How does a binder grip a surface that is both highly charged and partly oily? This site on the ribonuclease P protein component from Ferriphaselus mixes arginines and lysines with nonpolar side chains. Covering a charge takes away its water, so a partner has to offer something in return.

Target sequence: MLSFVHVVPRAAHVLPSKESLDFPGERRLRQRVEFNAVMVGKGLPNKCFVIYQRANEVGVSRLGIVASKRVMPTAVARNLAKRTVREAFRQLFPVECALDVVVRVRRPVRREAVAECRESLTQLFQAVQA

Starting design, an 83-residue minibinder: DDEEELEEIFEEIFEEFMELAEEGDDDDVLDELFEDFFDIADLISDKAEKSGDKISERAQELYREFFEFMEESGFFDRFFDID

Co-folded model of the target and the binder:
């Protein structure tokens, strides 16, 4: 984990755009077949999330998010859950980690519980990398 | 034995999901079935791992059929973040 000084500033992109820096399209799972391929594998659950992973040949880490309206009942809740998951993923998975990761949200991400949800995600993401 | 029971439940949940989705019925029940589908799928995967096995071809087919149904019926965007 001691590579902050020499982290490549532009691994896959010449100049970062806002989308490229935060969560570019190439870092997202979007297709049915992509989600299916990852979610057929072993899920790692806790109270709040289930995480699925699959090695990929694309060479960059990618994230998919899955939840029902029960856990994301409003647009505000949906955006909060997505941002919480994306932020944790971006911090813990370097771009050149060749993993497809799907996060299934099991409980609502409430504004007052964002820190708890990030800790929960952090634990699962660290277990996946071990 | 136990794996066959889980696969039967898995198939029943899928069939109920399809039936309710086609009828346009209660969204709350549909969301519960979606969550139940993956909760059972997770139990199947956990059992296979503990036995050192892969999930059965039948379970893999049910996964594929469920994903295909959701895309064909227009429900994929409801549950999967593709924006």
């Amino acid at each position: 984990m001691l590579s902050f000084v020499h982290v490549v500033p532009r691994a896959a992109h010449v100049l970062p755009s806002k989308e490229s820096l935060d969560f570019p399209g190439e870092r997202r799972l979007r297709q049915r077949v992509e989600f299916n391929a990852v979610m057929v594998g072993k899920g790692l659950p806790n109270k709040c999330f289930v995480i699925y992973q699959r090695a990929n040949e694309v060479g960059v880490s990618r994230l998919g998010i899955v939840a029902s309206k029960r856990v994301m009942p409003t647009a505000v809740a949906r955006n909060l859950a997505k941002r919480t998951v994306r932020e944790a993923f971006r911090q813990l998975f370097p771009v050149e980690c060749a993993l497809d990761v799907v996060v299934r949200v099991r409980r609502p991400v409430r504004r007052e519980a964002v820190a708890e949800c990030r800790e929960s995600l952090t634990q699962l993401f660290q277990a996946v990398q071990a | 034995d136990d794996e066959e029971e889980l696969e039967e439940i898995f198939e029943e949940i899928f069939e109920e999901f399809m039936e309710l989705a086609e009828e346009g019925d209660d969204d709350d029940v549909l969301d519960e079935l979606f969550e139940d589908f993956f909760d059972i799928a997770d139990l199947i995967s956990d059992k296979a791992e503990k036995s050192g096995d892969k999930i059965s071809e039948r379970a893999q087919e049910l996964y594929r059929e469920f994903f295909e149904f959701m895309e064909e019926s227009g429900f994929f965007d409801r549950f999967f973040d593709i924006d």

All structures and binding outcomes here are computed, not measured. Each design mutates the current lead, the best binder so far, beginning with the starting design.

## Design 1

Are D42Y and F67D deleterious to binding of the target?

Result: Yes, severely so in the prediction. In the lead, binder D42 hydrogen-bonds to target Y52 and pairs with target R104, while binder F67 lies against target R32, F35, N36 and M39. The variant cannot be placed reliably. Losing a salt bridge and pushing a charge toward nonpolar surface are both plausible causes.

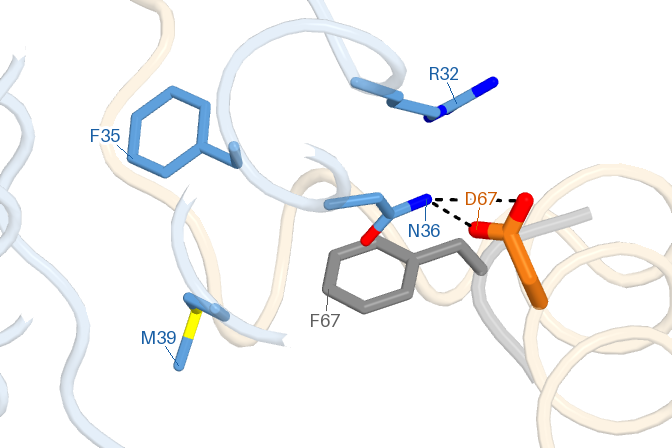
F67D near target R32, F35, N36 and M39, with the old side chain gray, the new one orange and target residues blue. Throughout, dashed lines are the polar contacts of just the one model drawn; the text follows the consensus of the predictions, so the two can differ.

## Design 2

Do D39G, F79L and F80W strengthen the binder's hold?

Result: No, predicted binding gets much weaker. The lead's D39 forms a salt bridge with target R104, its F79 makes a backbone hydrogen bond with target A67, and its F80 rests on target F35 and V66. No dependable complex emerges. Glycine may loosen the binder's second helix, or tryptophan may be too bulky.

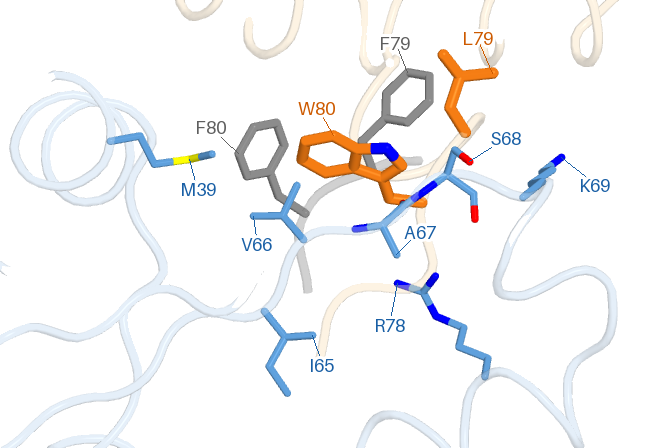
F80W and F79L overlaid on the lead's pose, with target M39, I65, V66, A67, S68, K69 and R78.

## Design 3

Is the variant with F76S and F80N worse at binding than the current lead?

Result: Yes, it is predicted to be far worse. Both original rings touch target F35, and without them the binder's position is uncertain. Small polar side chains probably cover that aromatic surface poorly.

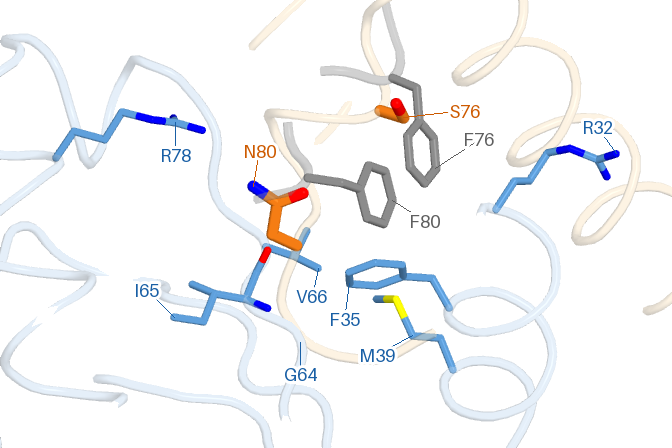
F80N and F76S on the lead's pose, among target residues including R32, F35, M39 and V66.

## Design 4

Are E32W, D42R and F80M harmful to binding?

Result: Yes, the computed loss is large. Binder E32 has no steady contact to lose, but D42R puts a positive charge where an acid pairs with target R104, and F80M removes the ring from target F35 and V66. With no trustworthy pose, repulsion and poorer packing remain guesses.

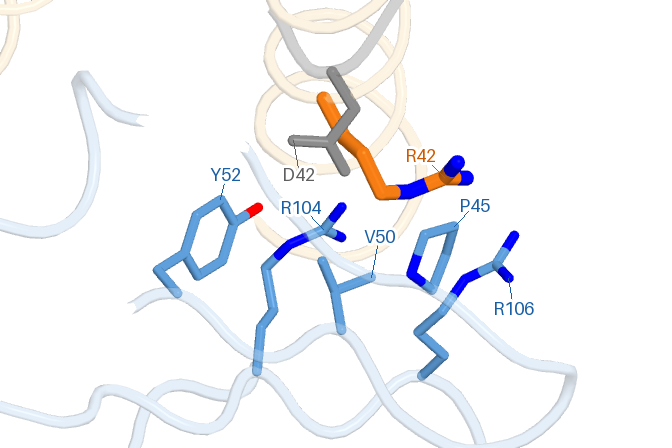
D42R overlaid on the lead's pose, with target P45, V50, Y52, R104 and R106.

## Design 5

Do D31H and D77W tighten the hold on the target?

Result: No, predicted binding stays roughly where it was. Binder W77 gains packing against target R32, F35 and N36, while binder H31 lacks the aspartate's hydrogen bond to the backbone of target K69. The binder shifts, parting its F34 from target V66 and breaking its E35 salt bridge to target R70. Gains and losses may cancel, and neither mutation is kept.

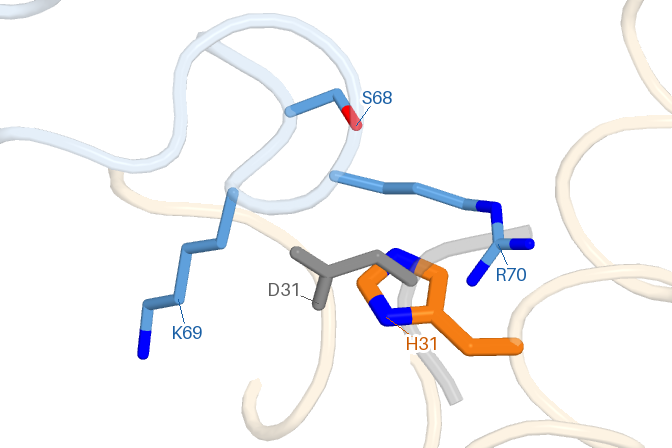
D31H beside target S68, K69 and R70.

## Design 6

Does the variant with D31E, E71K and D81E bind worse than the current lead?

Result: Yes, much worse in the model. E71K reverses a charge that pairs with target R32. The other mutations lengthen binder acids: D31 beside target S68 and K69, and D81, which pairs with target K82 and R86. No clear binding mode remains, perhaps through repulsion or mismatched reach.

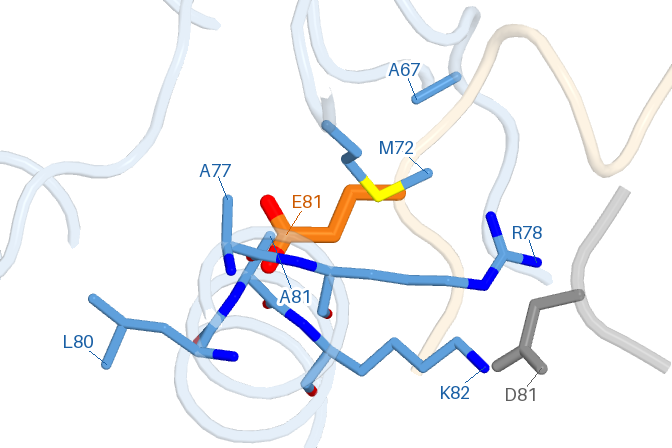
D81E on the lead's pose, near target residues including A67, M72, R78 and K82.

## Design 7

Are E35D and E49F deleterious to binding?

Result: No, they are predicted to be advantageous, and both are carried forward. Binder D35 keeps the hydrogen bond to target S68 and the salt bridge to target R70, with less packing. Binder F49 gives up a salt bridge with target K42 but still lies against it. A shorter acid may sacrifice less flexibility on binding, and a ring can cover lysine's hydrocarbon stem, but the contacts alone do not explain the gain.

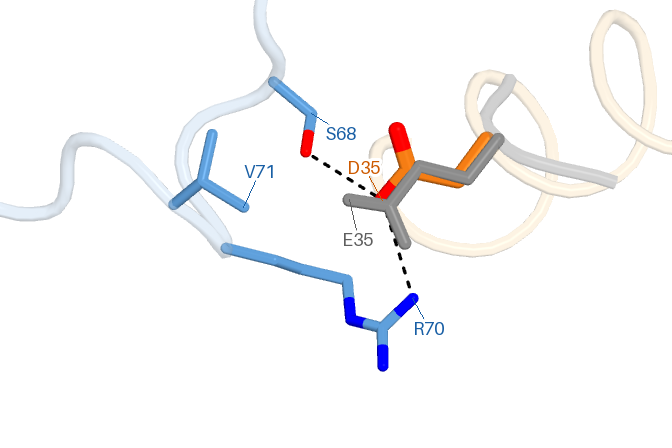
E35D beside target S68, R70 and V71.

## Design 8

Do D31M and F38L strengthen binding?

Result: No, it is expected to weaken greatly. Binder M31 loses the hydrogen bond to target K69's backbone, and binder L38 still reaches target R104 but no longer M39. As the binder shifts, its D35 also loses the hydrogen bond to target S68, and its D39 the salt bridge to target R104. Either original residue may help seat the second helix.

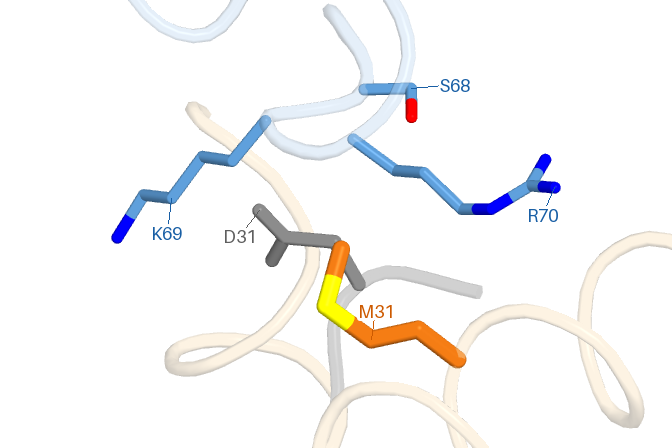
D31M beside target S68, K69 and R70.

## Design 9

Is the variant with D31R and F34I a poorer binder than the current lead?

Result: Yes, its predicted binding is worse. Binder R31 touches target R70 but lets go of S68 and K69, and binder I34 loses the ring's contact with target V66. The pose moves, possibly because arginine suits this positive loop poorly or isoleucine has too little reach.

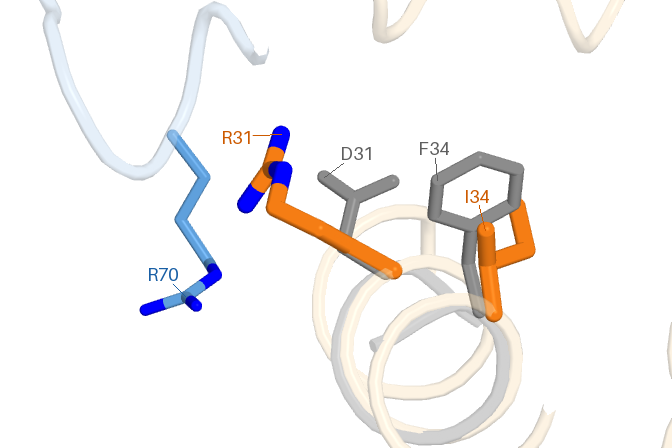
D31R and F34I near target R70, with the old binder overlaid on the new pose.

## Design 10

Do S45Q, F79D and I82E damage binding?

Result: Yes, the predicted damage is heavy. In the lead, binder S45 only grazes the target, whereas binder F79 and I82 lean on target S68 and R30, respectively. The variant finds no convincing placement. Even near positive charges, acids may be poor substitutes for nonpolar packing.

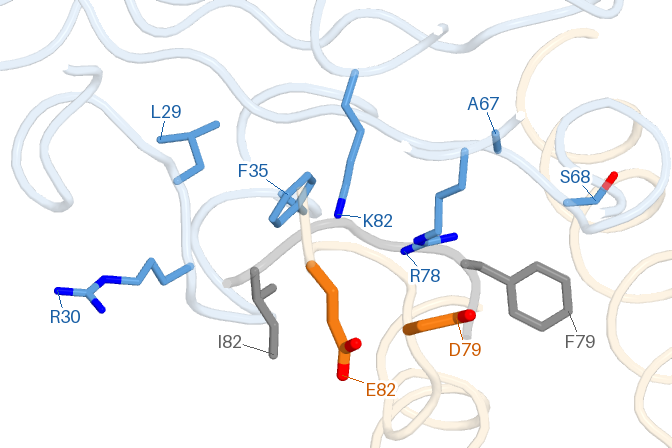
F79D and I82E on the lead's pose, with target residues including R30, F35, A67 and S68.

## Design 11

Do D31N, E32Q and E68D improve the binder's grip?

Result: No, the modelled grip is far weaker. Binder N31 touches target R70 but loses S68 and K69. Binder Q32 drops a contact with target R70, and binder D68 a faint one with target R32. The pose shifts, pulling binder F34 off target V66 and binder F38 off target M39. Neutralizing acids beside a positive loop may be responsible.

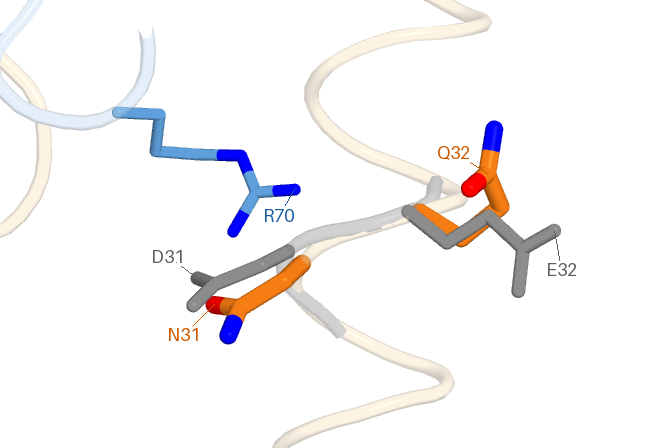
D31N and E32Q near target R70, with the old binder overlaid on the new pose.

## Design 12

Is the variant with R64Y, F67L and D83N worse at binding than the current lead?

Result: No, it is predicted to be better, and all three mutations join the lead. Binder Y64 settles on target V40, where the arginine only brushed target N36. Binder L67 keeps target M39, adds V40 and makes a backbone hydrogen bond with N36, while leaving R32 and F35. Binder N83 retains the backbone bond with target R28.

Nearby, binder E71 gains hydrogen bonds with target R32 and N36, and binder S73 with target R32, though some packing elsewhere is lost. The third helix may fit more snugly, but no single mutation can take the credit.

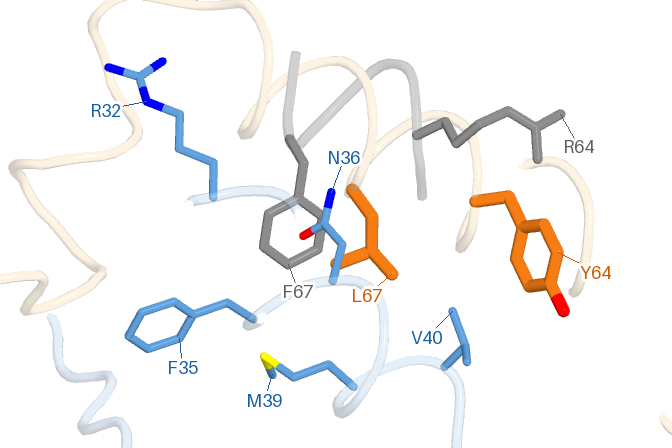
F67L and R64Y against target R32, F35, N36, M39 and V40.

## Design 13

Are L67N and D81Y deleterious to binding?

Result: Yes, predicted binding falls sharply. L67N puts a polar amide where leucine covers target M39 and V40, and D81Y removes the charge that pairs with target K82 and R86. Either could explain why the complex is no longer well defined.

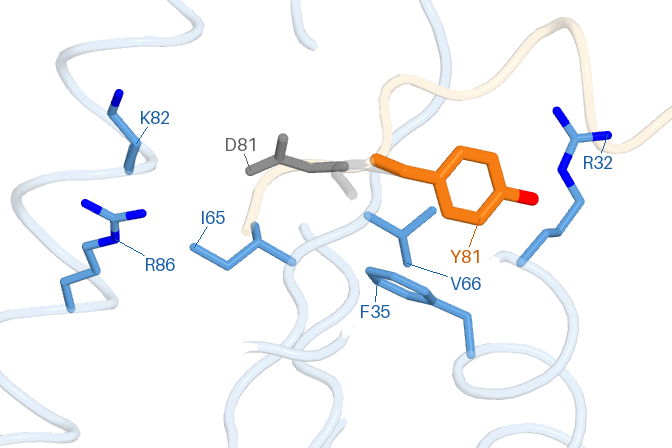
D81Y with target R32, F35, I65, V66, K82 and R86.

## Design 14

Do D42A, S45Q and D77G strengthen the hold on the target?

Result: No, the computed hold is much weaker. Binder Q45 gains hydrogen bonds to the backbone of target M39, V40 and G41. However, D42A severs the links to target Y52 and R104, and D77G removes a salt bridge with target R32. Binder L67 and E71 lose hydrogen bonds too, and the new ones apparently cannot compensate.

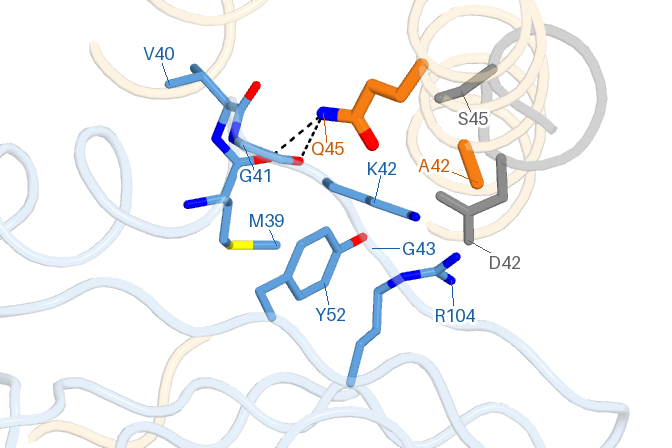
S45Q and D42A with target M39 through G43, Y52 and R104.

## Design 15

Does the variant with L67F, I82E and N83D bind less well than the current lead?

Result: Yes, it is modelled as worse. Binder F67 regains its original contacts and binder D83 pairs with target K82, but binder E71 and S73 lose the hydrogen bonds acquired in design 12. I82E also gives up packing on target R30 and F35. The larger ring may displace the third helix, or the isoleucine may be missed.

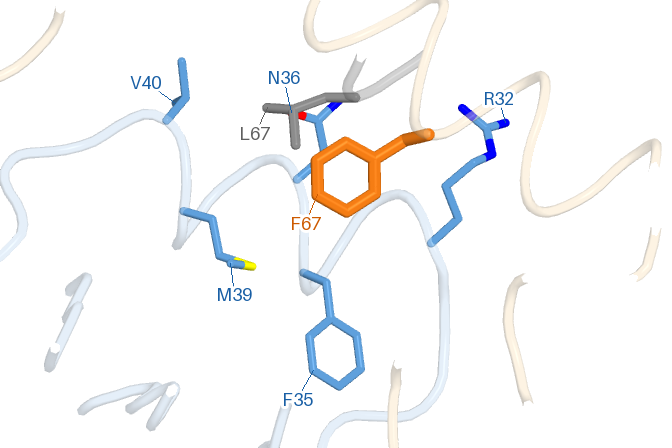
L67F against target R32, F35, N36, M39 and V40.

## Design 16

Are S45Q, R78L and F79D detrimental to binding?

Result: Yes, strongly so by prediction. Binder S45 has little contact to lose, and R78L removes a like charge near target K69, yet no reliable pose results. F79D, beside target A67 and S68, is a reasonable suspect, although here and in design 10 it comes with S45Q.

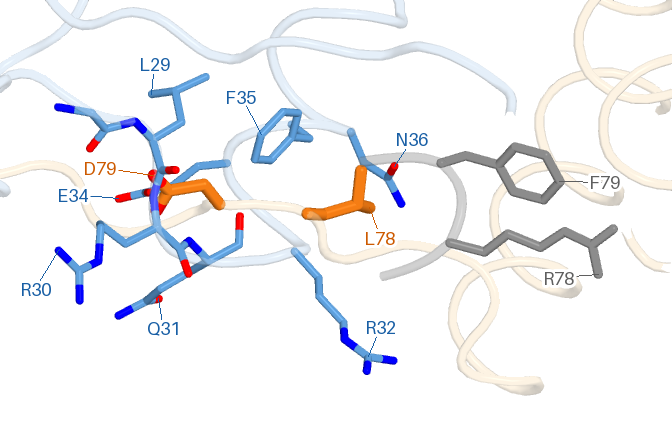
F79D and R78L on the lead's pose, with target residues including R28, R30, R32 and F35.

## Design 17

Do F38A, D42E and E71D make the binder hold on more firmly?

Result: No, predicted binding is far weaker. F38A removes the ring lying on target M39 and R104. The binder's acids keep their charge but change length, at position 42 facing target Y52 and R104, and at 71 facing target R32 and N36. The variant's placement is unresolved, so lost packing and altered reach are both possible causes.

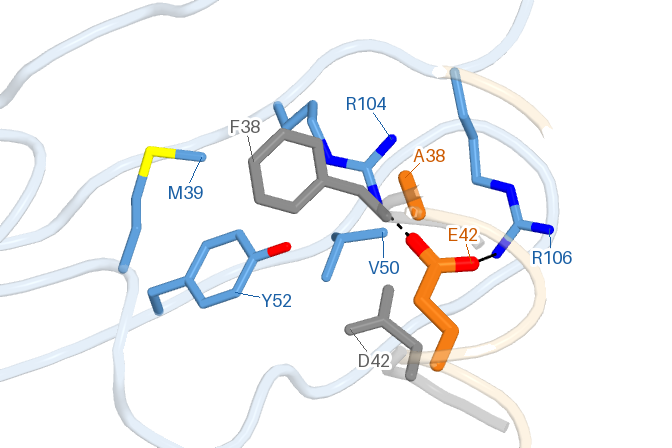
D42E and F38A with target M39, V50, Y52, R104 and R106.

## Design 18

Is the variant with D31E and D81I worse at binding than the current lead?

Result: Yes, it is expected to be far worse. Binder I81 lacks the salt bridges to target K82 and R86, and its backbone bonds to target A67 instead of I65. Binder E31 loses target S68, while binder F34 and F38 leave target V66 and M39. This slippage suggests that D81 helps keep the binder's tail aligned.

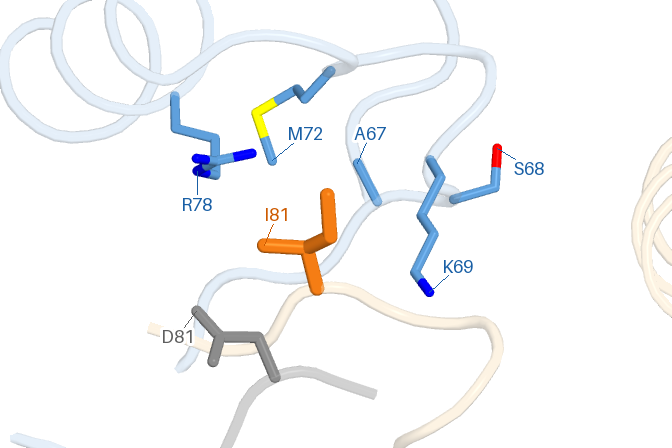
D81I with target A67, S68, K69, M72 and R78, the old binder overlaid on the new pose.

## Design 19

Are F76N, R78A and F80Y deleterious to binding of the target?

Result: Yes, the predicted penalty is large. R78A removes a like charge near target K69, but F76N takes a ring off target R32 and F35, and F80Y adds a hydroxyl to the ring facing target F35, M39 and V66. No credible pose emerges, perhaps because this oily patch accommodates polar groups poorly.

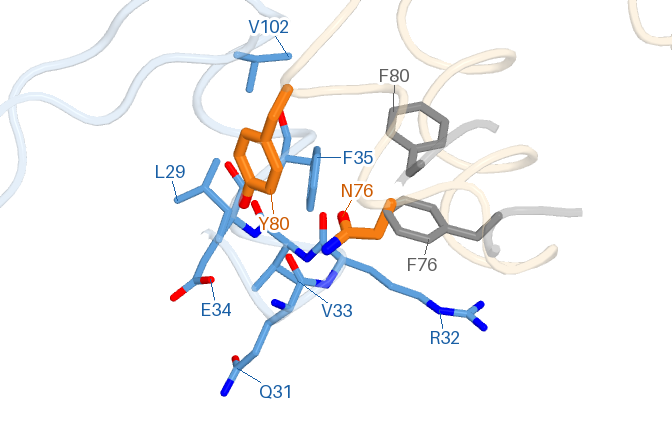
F80Y and F76N on the lead's pose, with target residues including L29, R32, F35 and V102.

## The final lead

Design 12 is the best overall, with far better predicted binding than the start and a confidently modelled interface. It carries E35D, E49F, R64Y, F67L and D83N.

Final sequence: DDEEELEEIFEEIFEEFMELAEEGDDDDVLDELFDDFFDIADLISDKAFKSGDKISERAQELYYEFLEFMEESGFFDRFFDIN

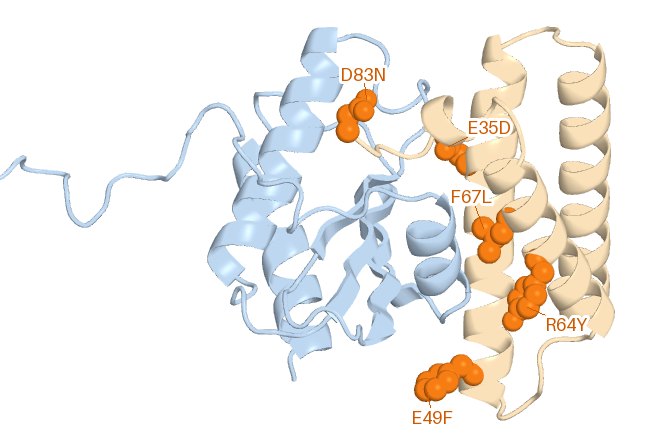
The final complex, with the target pale blue, the binder pale orange and side chains that differ from the start as orange spheres.

## What does this target want from a binder?

Every design combines mutations, so preferences at single positions are inferences. The predictions favor well-placed acids: binder D31 and D35 along the target loop from S68 to R70, binder D39 and D42 at target R104, and binder D81 at target K82 and R86. Length seems to matter, with aspartate favored at binder positions 35, 42 and 81, and glutamate at 71.

They also favor nonpolar cover for target F35, M39, V40 and V66, supplied by binder phenylalanines at 34, 38, 76 and 80, along with Y64, L67 and I82. In the binder's tail, F79 and D81 align backbone to backbone with target A67 and I65.

The predictions disfavor combinations that put polar groups at binder positions 67, 76, 79, 80 or 82, shrink or enlarge the ring at 80, or neutralize or reverse the central acids. Despite the target's positive charge, extra acid appears to be no substitute for nonpolar packing.